Q: A phenylalanine sits on a helix at the binding site of our target, protein N-terminal glutamine amidohydrolase from Laurasiatheria. What suits the surface around it?

The target is: MEGDAPVAAAAHYQPASPPRDACVYNSCYCEENIWKLCEYIKNHDQYPLEECYAVFISNERKMIPIWKQQARPGDGPVIWDYHVVLLHVSSGGQSFIYDLDTVLPFPCPFDTYVEDAFKSDEDIHPQFRRKFRVIRADSYLKNFASDRSHMKDSSGNWREPPPSYPCIETGDSKMNLNDFISMDPEVGWGAVYSLPEFVHRFSSQNY

The starting minibinder, 74 residues long, is: MSKKKKKKAKKELRKKLKELREGKEPDYEIPIALKEDLDEEIMELLIEVFELAWENGFGEHKGKPIIVTDEEDE

Backbone model:
Amino acid sequence: MEGDAPVAAAAHYQPASPPRDACVYNSCYCEENIWKLCEYIKNHDQYPLEECYAVFISNERKMIPIWKQQARPGDGPVIWDYHVVLLHVSSGGQSFIYDLDTVLPFPCPFDTYVEDAFKSDEDIHPQFRRKFRVIRADSYLKNFASDRSHMKDSSGNWREPPPSYPCIETGDSKMNLNDFISMDPEVGWGAVYSLPEFVHRFSSQNY
Amino acid sequence: MSKKKKKKAKKELRKKLKELREGKEPDYEIPIALKEDLDEEIMELLIEVFELAWENGFGEHKGKPIIVTDEEDE
């Protein structure tokens, strides 16, 4: 009977988000979906915002495989040009990934998400290996801007329906999305990690 | 990956490239694993498919996701 107490304590993590189906979501606007999630967390003050990070996932070729995605239920990956998730590093020593496009749990334990959605870079051709720009959520809210111009084709038509809310802008910018997508550590905000470095830094550890 | 599977994969990728060059959206189901030891010619063909699909507005964040299947290489 006493062997059940550690499992019950681990089961007490409360999500920082609303229920998944109540999150702001626009297909193919993952950077804005996560921006709105950061905004929610800031406004609901359940966890210190300092525990949350926006994570941009991309590479030099803008060709990154991610498994367990809603767009491709089943065994194969989706190839994104970039993808954005939220990372919550809880004070209890557990880390969670919030990916609004995953078929994995929302939120998903960090180690489960890495194992099932990213796989090992050792098994993946170098051209498809992922880099991770990790940005404090407060910095993301303060600095990110998009005029959504990347989502218009050469004729000016929307590739995917835009969010109904006004474009996200700051006093300094109306469009800086490329500075977040870039994996050049000399550009943009936050820090850039390889997958092994990302796992080393944020993997759940015995605290 | 067998020589027969490599030849089939290259043929399928070249067919998708032809469709993309004609402005047509191909079927993106590609039975190719993205393994570390992926044949170099297959890898280059995949890159061309993704780049052209995105230029045509068919790829993710510029269109639909491009999907590959891992299991055929096992």

A: All structures and binding effects here come from computation rather than measurement. Each mutant is compared with the template, the best binder so far.

Q: What is the verdict on I to V at position 67 with V to I at 68: tighter, looser or the same?

A: About the same, as predicted, so neither edit is kept. In the binder's last loop, valine rests against target R72 as isoleucine does. The longer I68 reaches target I79 more fully, without evident benefit.

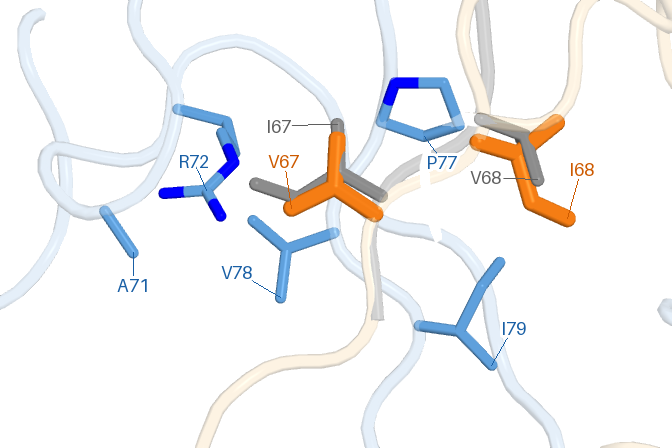
I to V at 67 and V to I at 68, with old side chains gray, new ones orange, and target residues including R72 and I79 blue. The close-ups each come from a single predicted structure, whose polar contacts are dashed; the text counts only contacts that most of the models share.

Q: Is the binder improved by I to E at position 47, E to L at 60 and G to H at 63?

A: It appears not; predicted binding hardly changes, and the template stays. On the binder's second helix, E47 gives up isoleucine's packing against target R61, M63 and Q127. In the loop, L60 slips from target W80 while H63 meets target C28. The binder shifts, and new contacts may offset the losses.

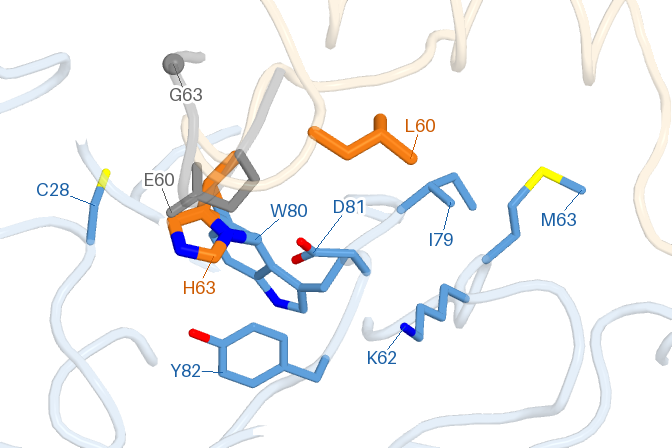
G to H at 63 and E to L at 60 near target C28 and W80, with the old binder laid onto the new pose.

Q: If we swap E to P at position 36 and V to I at 68, does the binder hold on differently?

A: Yes, it is predicted to hold better, and this becomes the template. Loop residue P36 trades a backbone hydrogen bond to target D123 for packing against D123 and I124. Binder I68 lies against target P77 and I79, its backbone hydrogen-bonding to R72. Proline may also stiffen its loop, but neither edit is tested alone.

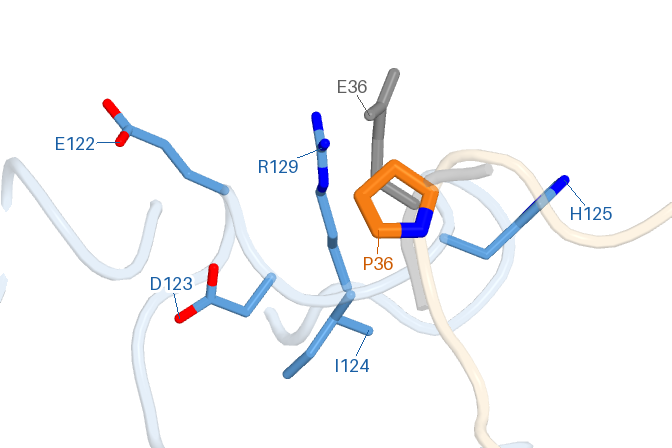
E to P at 36 beside target D123, I124 and H125.

Q: Would P to K at position 36, H to L at 61, K to Q at 62 and P to Y at 65 change the binding?

A: Yes, it is modelled as weaker. These loop edits remove proline packing against target D123, I124 and A71, along with histidine's hydrogen bond to target D81. Binder Q62 finds target C28, C30, W80 and the Y82 backbone, apparently too little compensation.

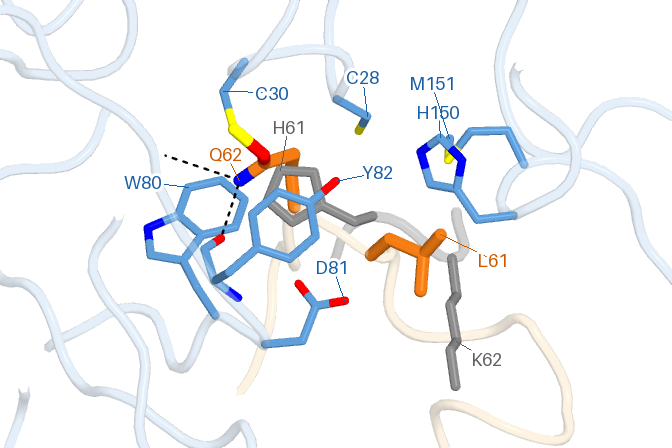
H to L at 61 and K to Q at 62 among target C28, W80, D81 and Y82.

Q: Is the mutant with M to Q at position 43, F to Y at 50 and P to T at 65 a predicted improvement?

A: No, a large step backward, with no reliable placement on the target. In the template's second helix, M43 lies against target H125 and Q127, and F50 against target M63, I79 and F128. Added polarity may suit these spots poorly, though the loop edit could also matter.

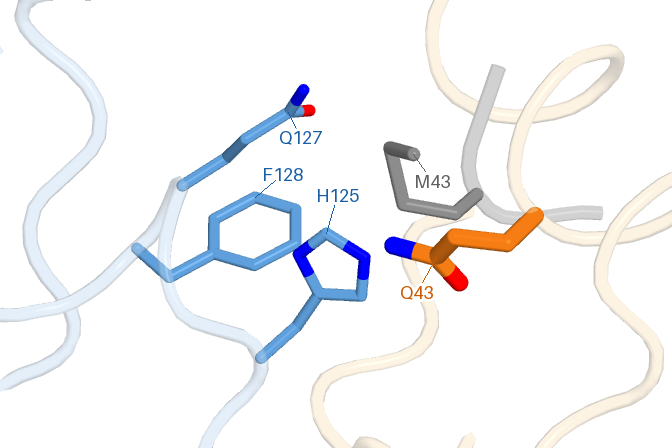
M to Q at 43 near target H125, Q127 and F128.

Q: Tighter, looser or the same with K to Y at position 35, M to Y at 43, K to L at 62 and D to E at 70?

A: Far looser, by prediction. Binder Y43 adds target F128 and L62 reaches target R159, while Y35 stays peripheral. In the tail, E70 loses aspartate's hydrogen bond to target W67. Tyrosine may be too bulky at 43, but the contacts do not explain so large a drop.

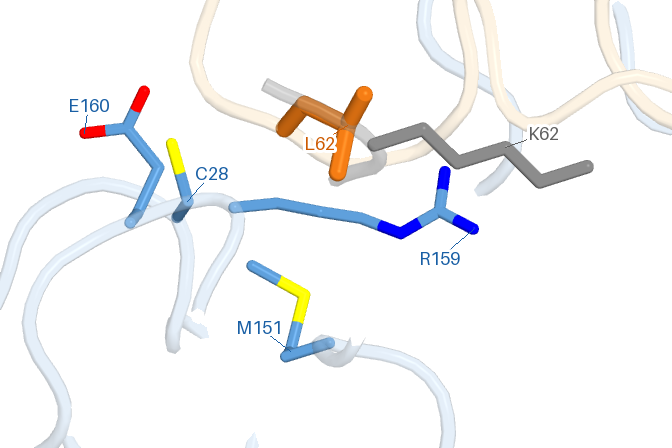
K to L at 62 near target R159 and E160.

Q: Do K to L at position 35, K to F at 62 and I to K at 67 improve the binder?

A: It appears not; computed binding worsens. Binder L35 still only grazes the target, and F62 leans on target R159. Binder K67 puts a positive charge against target R72, a plausible source of repulsion.

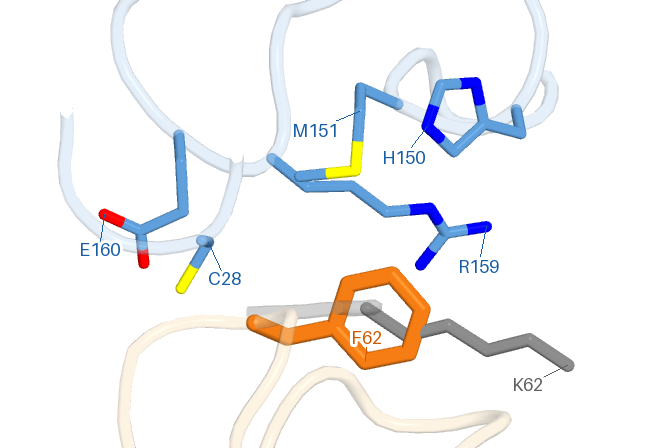
K to F at 62 near target M151 and R159.

Q: With L to M at position 34, E to K at 40 and E to D at 60, does the hold change?

A: Yes, it is expected to slacken. Loop residue M34 keeps leucine's contacts with target P65, F128 and the H125 backbone, and adds I79. Helical K40 makes no lasting contact. Binder D60 leaves target V78 and W80 for D81, where like charges may repel.

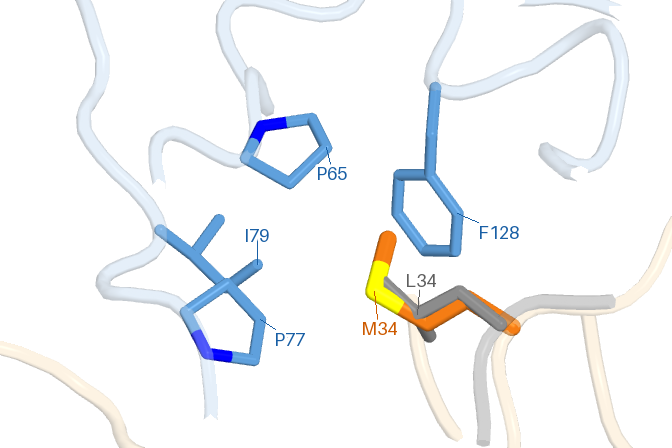
L to M at 34 among target P65, I79 and F128.

Q: Would L to A at position 34, I to S at 47, E to F at 60 and I to M at 67 alter binding?

A: Yes, it is predicted to be much weaker, with no trustworthy bound arrangement. Alanine and serine probably leave gaps where binder L34 meets target P65 and F128, and binder I47 meets target R61 and M63. The edits' separate effects are unknown.

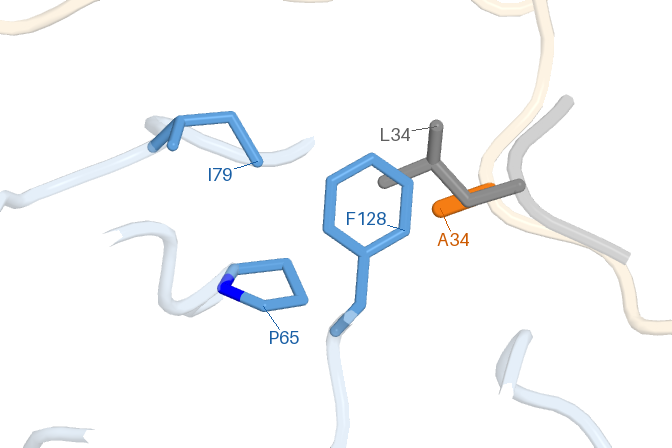
L to A at 34 beside target P65, I79 and F128.

Q: Are E to K at position 40, M to K at 43, E to L at 60 and I to H at 67 predicted to improve on the template?

A: No, they are a major setback, and the complex is too uncertain to read contacts from. One possibility is that charged K43 sits badly where methionine lies against target H125 and Q127.

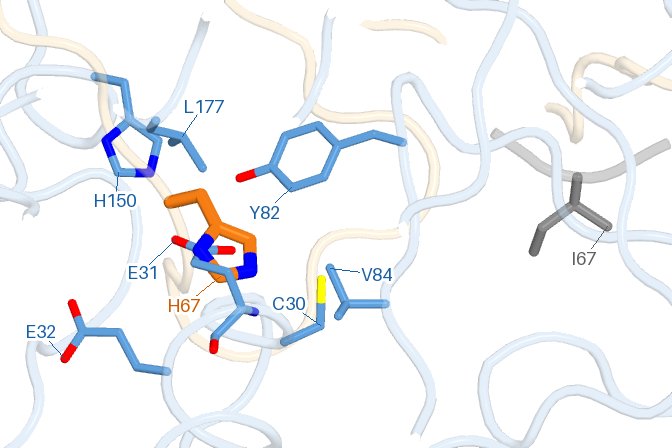
I to H at 67, with the mutant laid onto the template's pose and target C30, E31 and Y82 drawn.

Q: What is the verdict on K to D at position 35 with T to N at 69?

A: Much the same predicted binding, so the template stands. Loop position 35 only brushes target D123, I124 and H125 with either charge. Binder N69 gains a hydrogen bond to target R72 without a clear overall benefit.

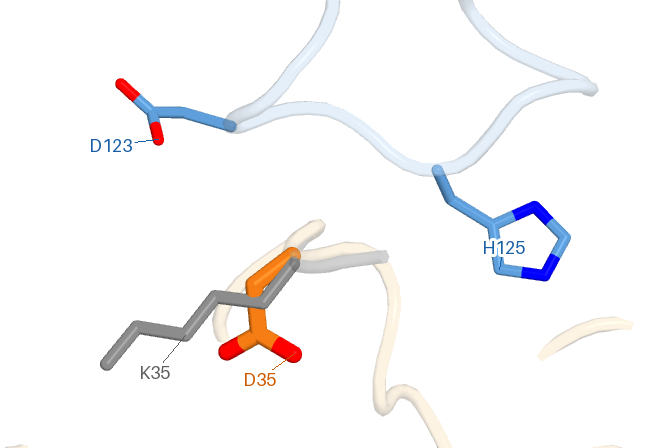
K to D at 35 near target D123 and H125.

Q: Is the binder improved by L to K at position 34, L to E at 38 and F to V at 50?

A: It appears not; modelled binding worsens sharply, and no dependable complex emerges. Two loop leucines become charged and the helix loses an aromatic ring. This probably dismantles the nonpolar cover that binder L34 and F50 give target F128.

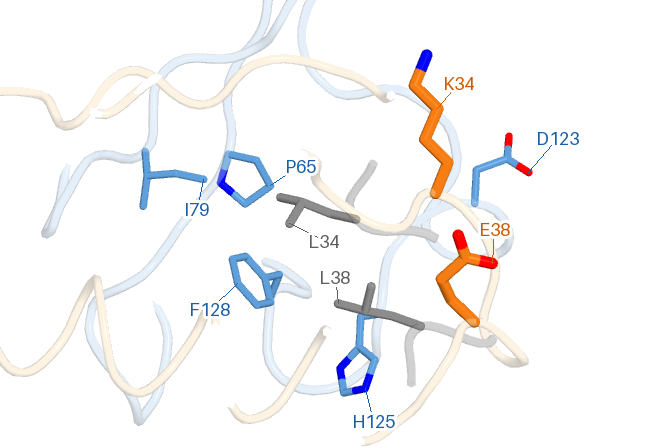
L to K at 34 and L to E at 38 near target P65, H125 and F128.

Q: If we swap E to D at position 40, I to V at 47, F to Y at 50 and I to E at 66, does it hold differently?

A: Yes, it loses much of its predicted hold, and its placement is uncertain. Tyrosine again brings a hydroxyl to the spot facing target M63, I79 and F128, while E66 adds charge to a loop that skirts target P77, V78 and I79. Either could hurt, as could the shortened helix residues.

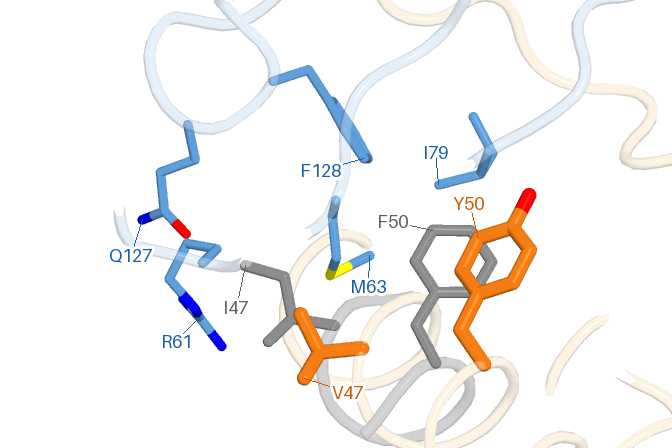
I to V at 47 and F to Y at 50 near target M63, I79 and F128.

Q: Would M to L at position 43, W to R at 54 and I to E at 67 leave it binding differently?

A: Yes, more strongly in the prediction, and all three enter the template. Binder L43 keeps target H125 and Q127 and adds F128. On the same helix, R54 exchanges tryptophan's broad packing for hydrogen bonds to the backbone of target R61 and K62. Binder E67 forms a salt bridge with target R72. Each looks chemically suitable, but the credit cannot be divided.

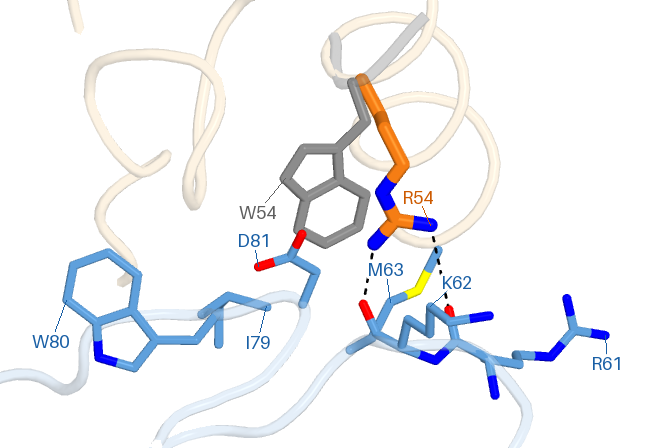
W to R at 54 beside target R61, K62 and M63.

Q: Is L to W at position 43 with E to K at 60 a predicted improvement?

A: No, a long step backward. Binder W43 loses target Q127, K60 loses target W80, and L34 parts from target F128 and the H125 backbone. The large ring may crowd that corner.

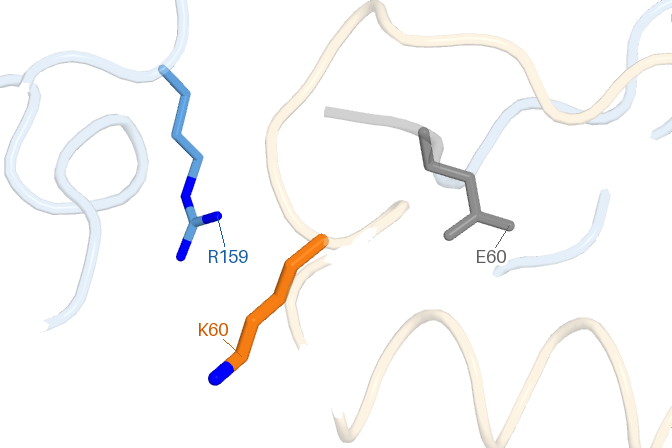
E to K at 60 with target R159, the old binder laid onto the new pose.

Q: Tighter, looser or the same with E to G at position 60, G to F at 63, T to N at 69 and D to E at 70?

A: Tighter, as computed, making this the template. The new residues hardly engage the target, and position 70 loses its hydrogen bond to target W67. However, the binder shifts: its H61 pairs backbones with target I79, its L46 reaches target F128, and its K64 meets target R72. Glycine may help by freeing the loop and removing a negative charge near target D81, though no mutant isolates it.

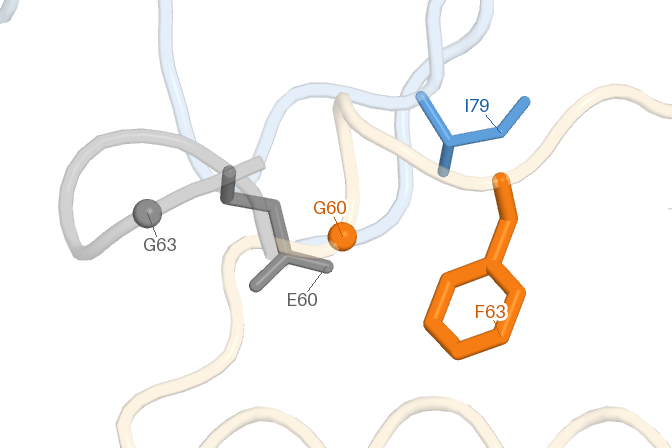
E to G at 60 and G to F at 63 near target I79, with the old binder laid onto the new pose.

Q: Do E to K at position 22 and K to D at 35 improve the binder?

A: It appears not; predicted binding worsens. Binder K22, on the first helix, has no stable contact, and D35 remains marginal. Elsewhere, binder F50 loses target F128, and E67 and I68 lose target W67. Contacts at the edited positions do not explain why.

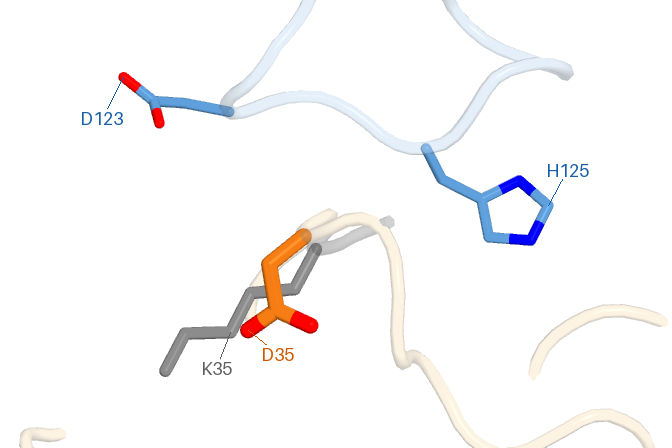
K to D at 35 beside target D123 and H125.

Q: With L to T at position 34, G to Y at 60, H to S at 61 and E to G at 67, does the hold change?

A: Yes, the modelled hold is far weaker. Binder T34 keeps leucine's partners and Y60 meets target D81, but S61 loses target I79 and W80, and G67 loses the hydrogen bond to target W67. Binder L46 and F50 also leave target F128, suggesting that loop and helix loosen together.

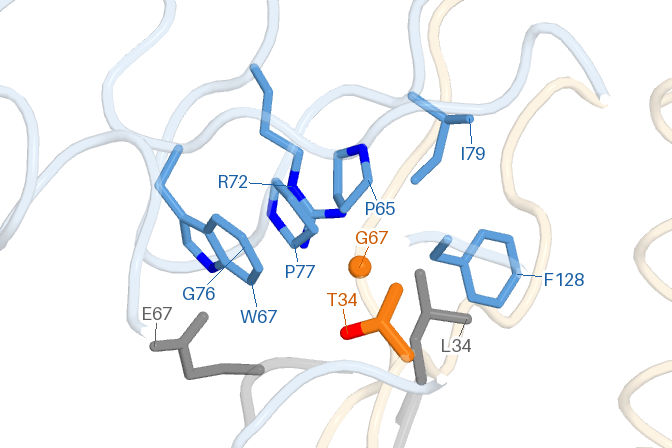
L to T at 34 and E to G at 67 near target P65, W67, R72 and F128.

Q: Which design is best overall?

A: The template carrying P36, L43, R54, G60, F63, E67, I68, N69 and E70. It is predicted to bind far better than the starting binder, with a confidently modelled interface.

Its sequence is: MSKKKKKKAKKELRKKLKELREGKEPDYEIPIALKPDLDEEILELLIEVFELARENGFGGHKFKPIEINEEEDE

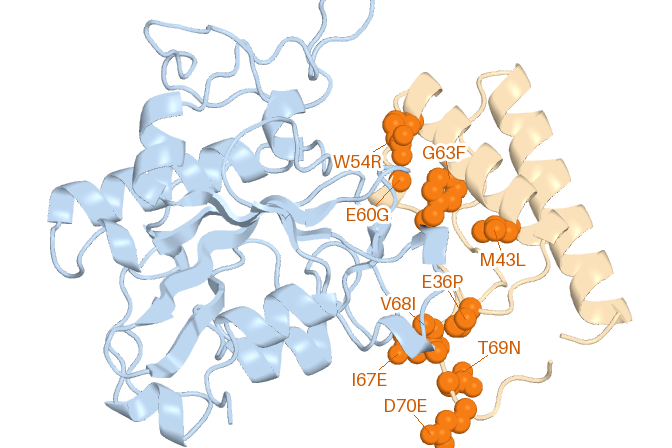
The final complex, with the target pale blue, the binder pale orange, and side chains that differ from the start as orange spheres.

Q: What does this target want from a binder?

A: The predictions favor nonpolar side chains around target F128, supplied by binder L34, L43, L46 and F50, with P36 against target D123 and I124. Along the helix, I47 covers target M63, E51 pairs with target R61, and R54 hydrogen-bonds to the target backbone. In the last loop, they favor G60, H61 against target I79 and W80, and E67 and I68 beside target W67.

Because the edits come in groups, the cautions are inferences. The predictions disfavor polar or bulky aromatic residues at binder position 43, replacing L34, F50 or H61, and placing like charges beside target R72 or D81.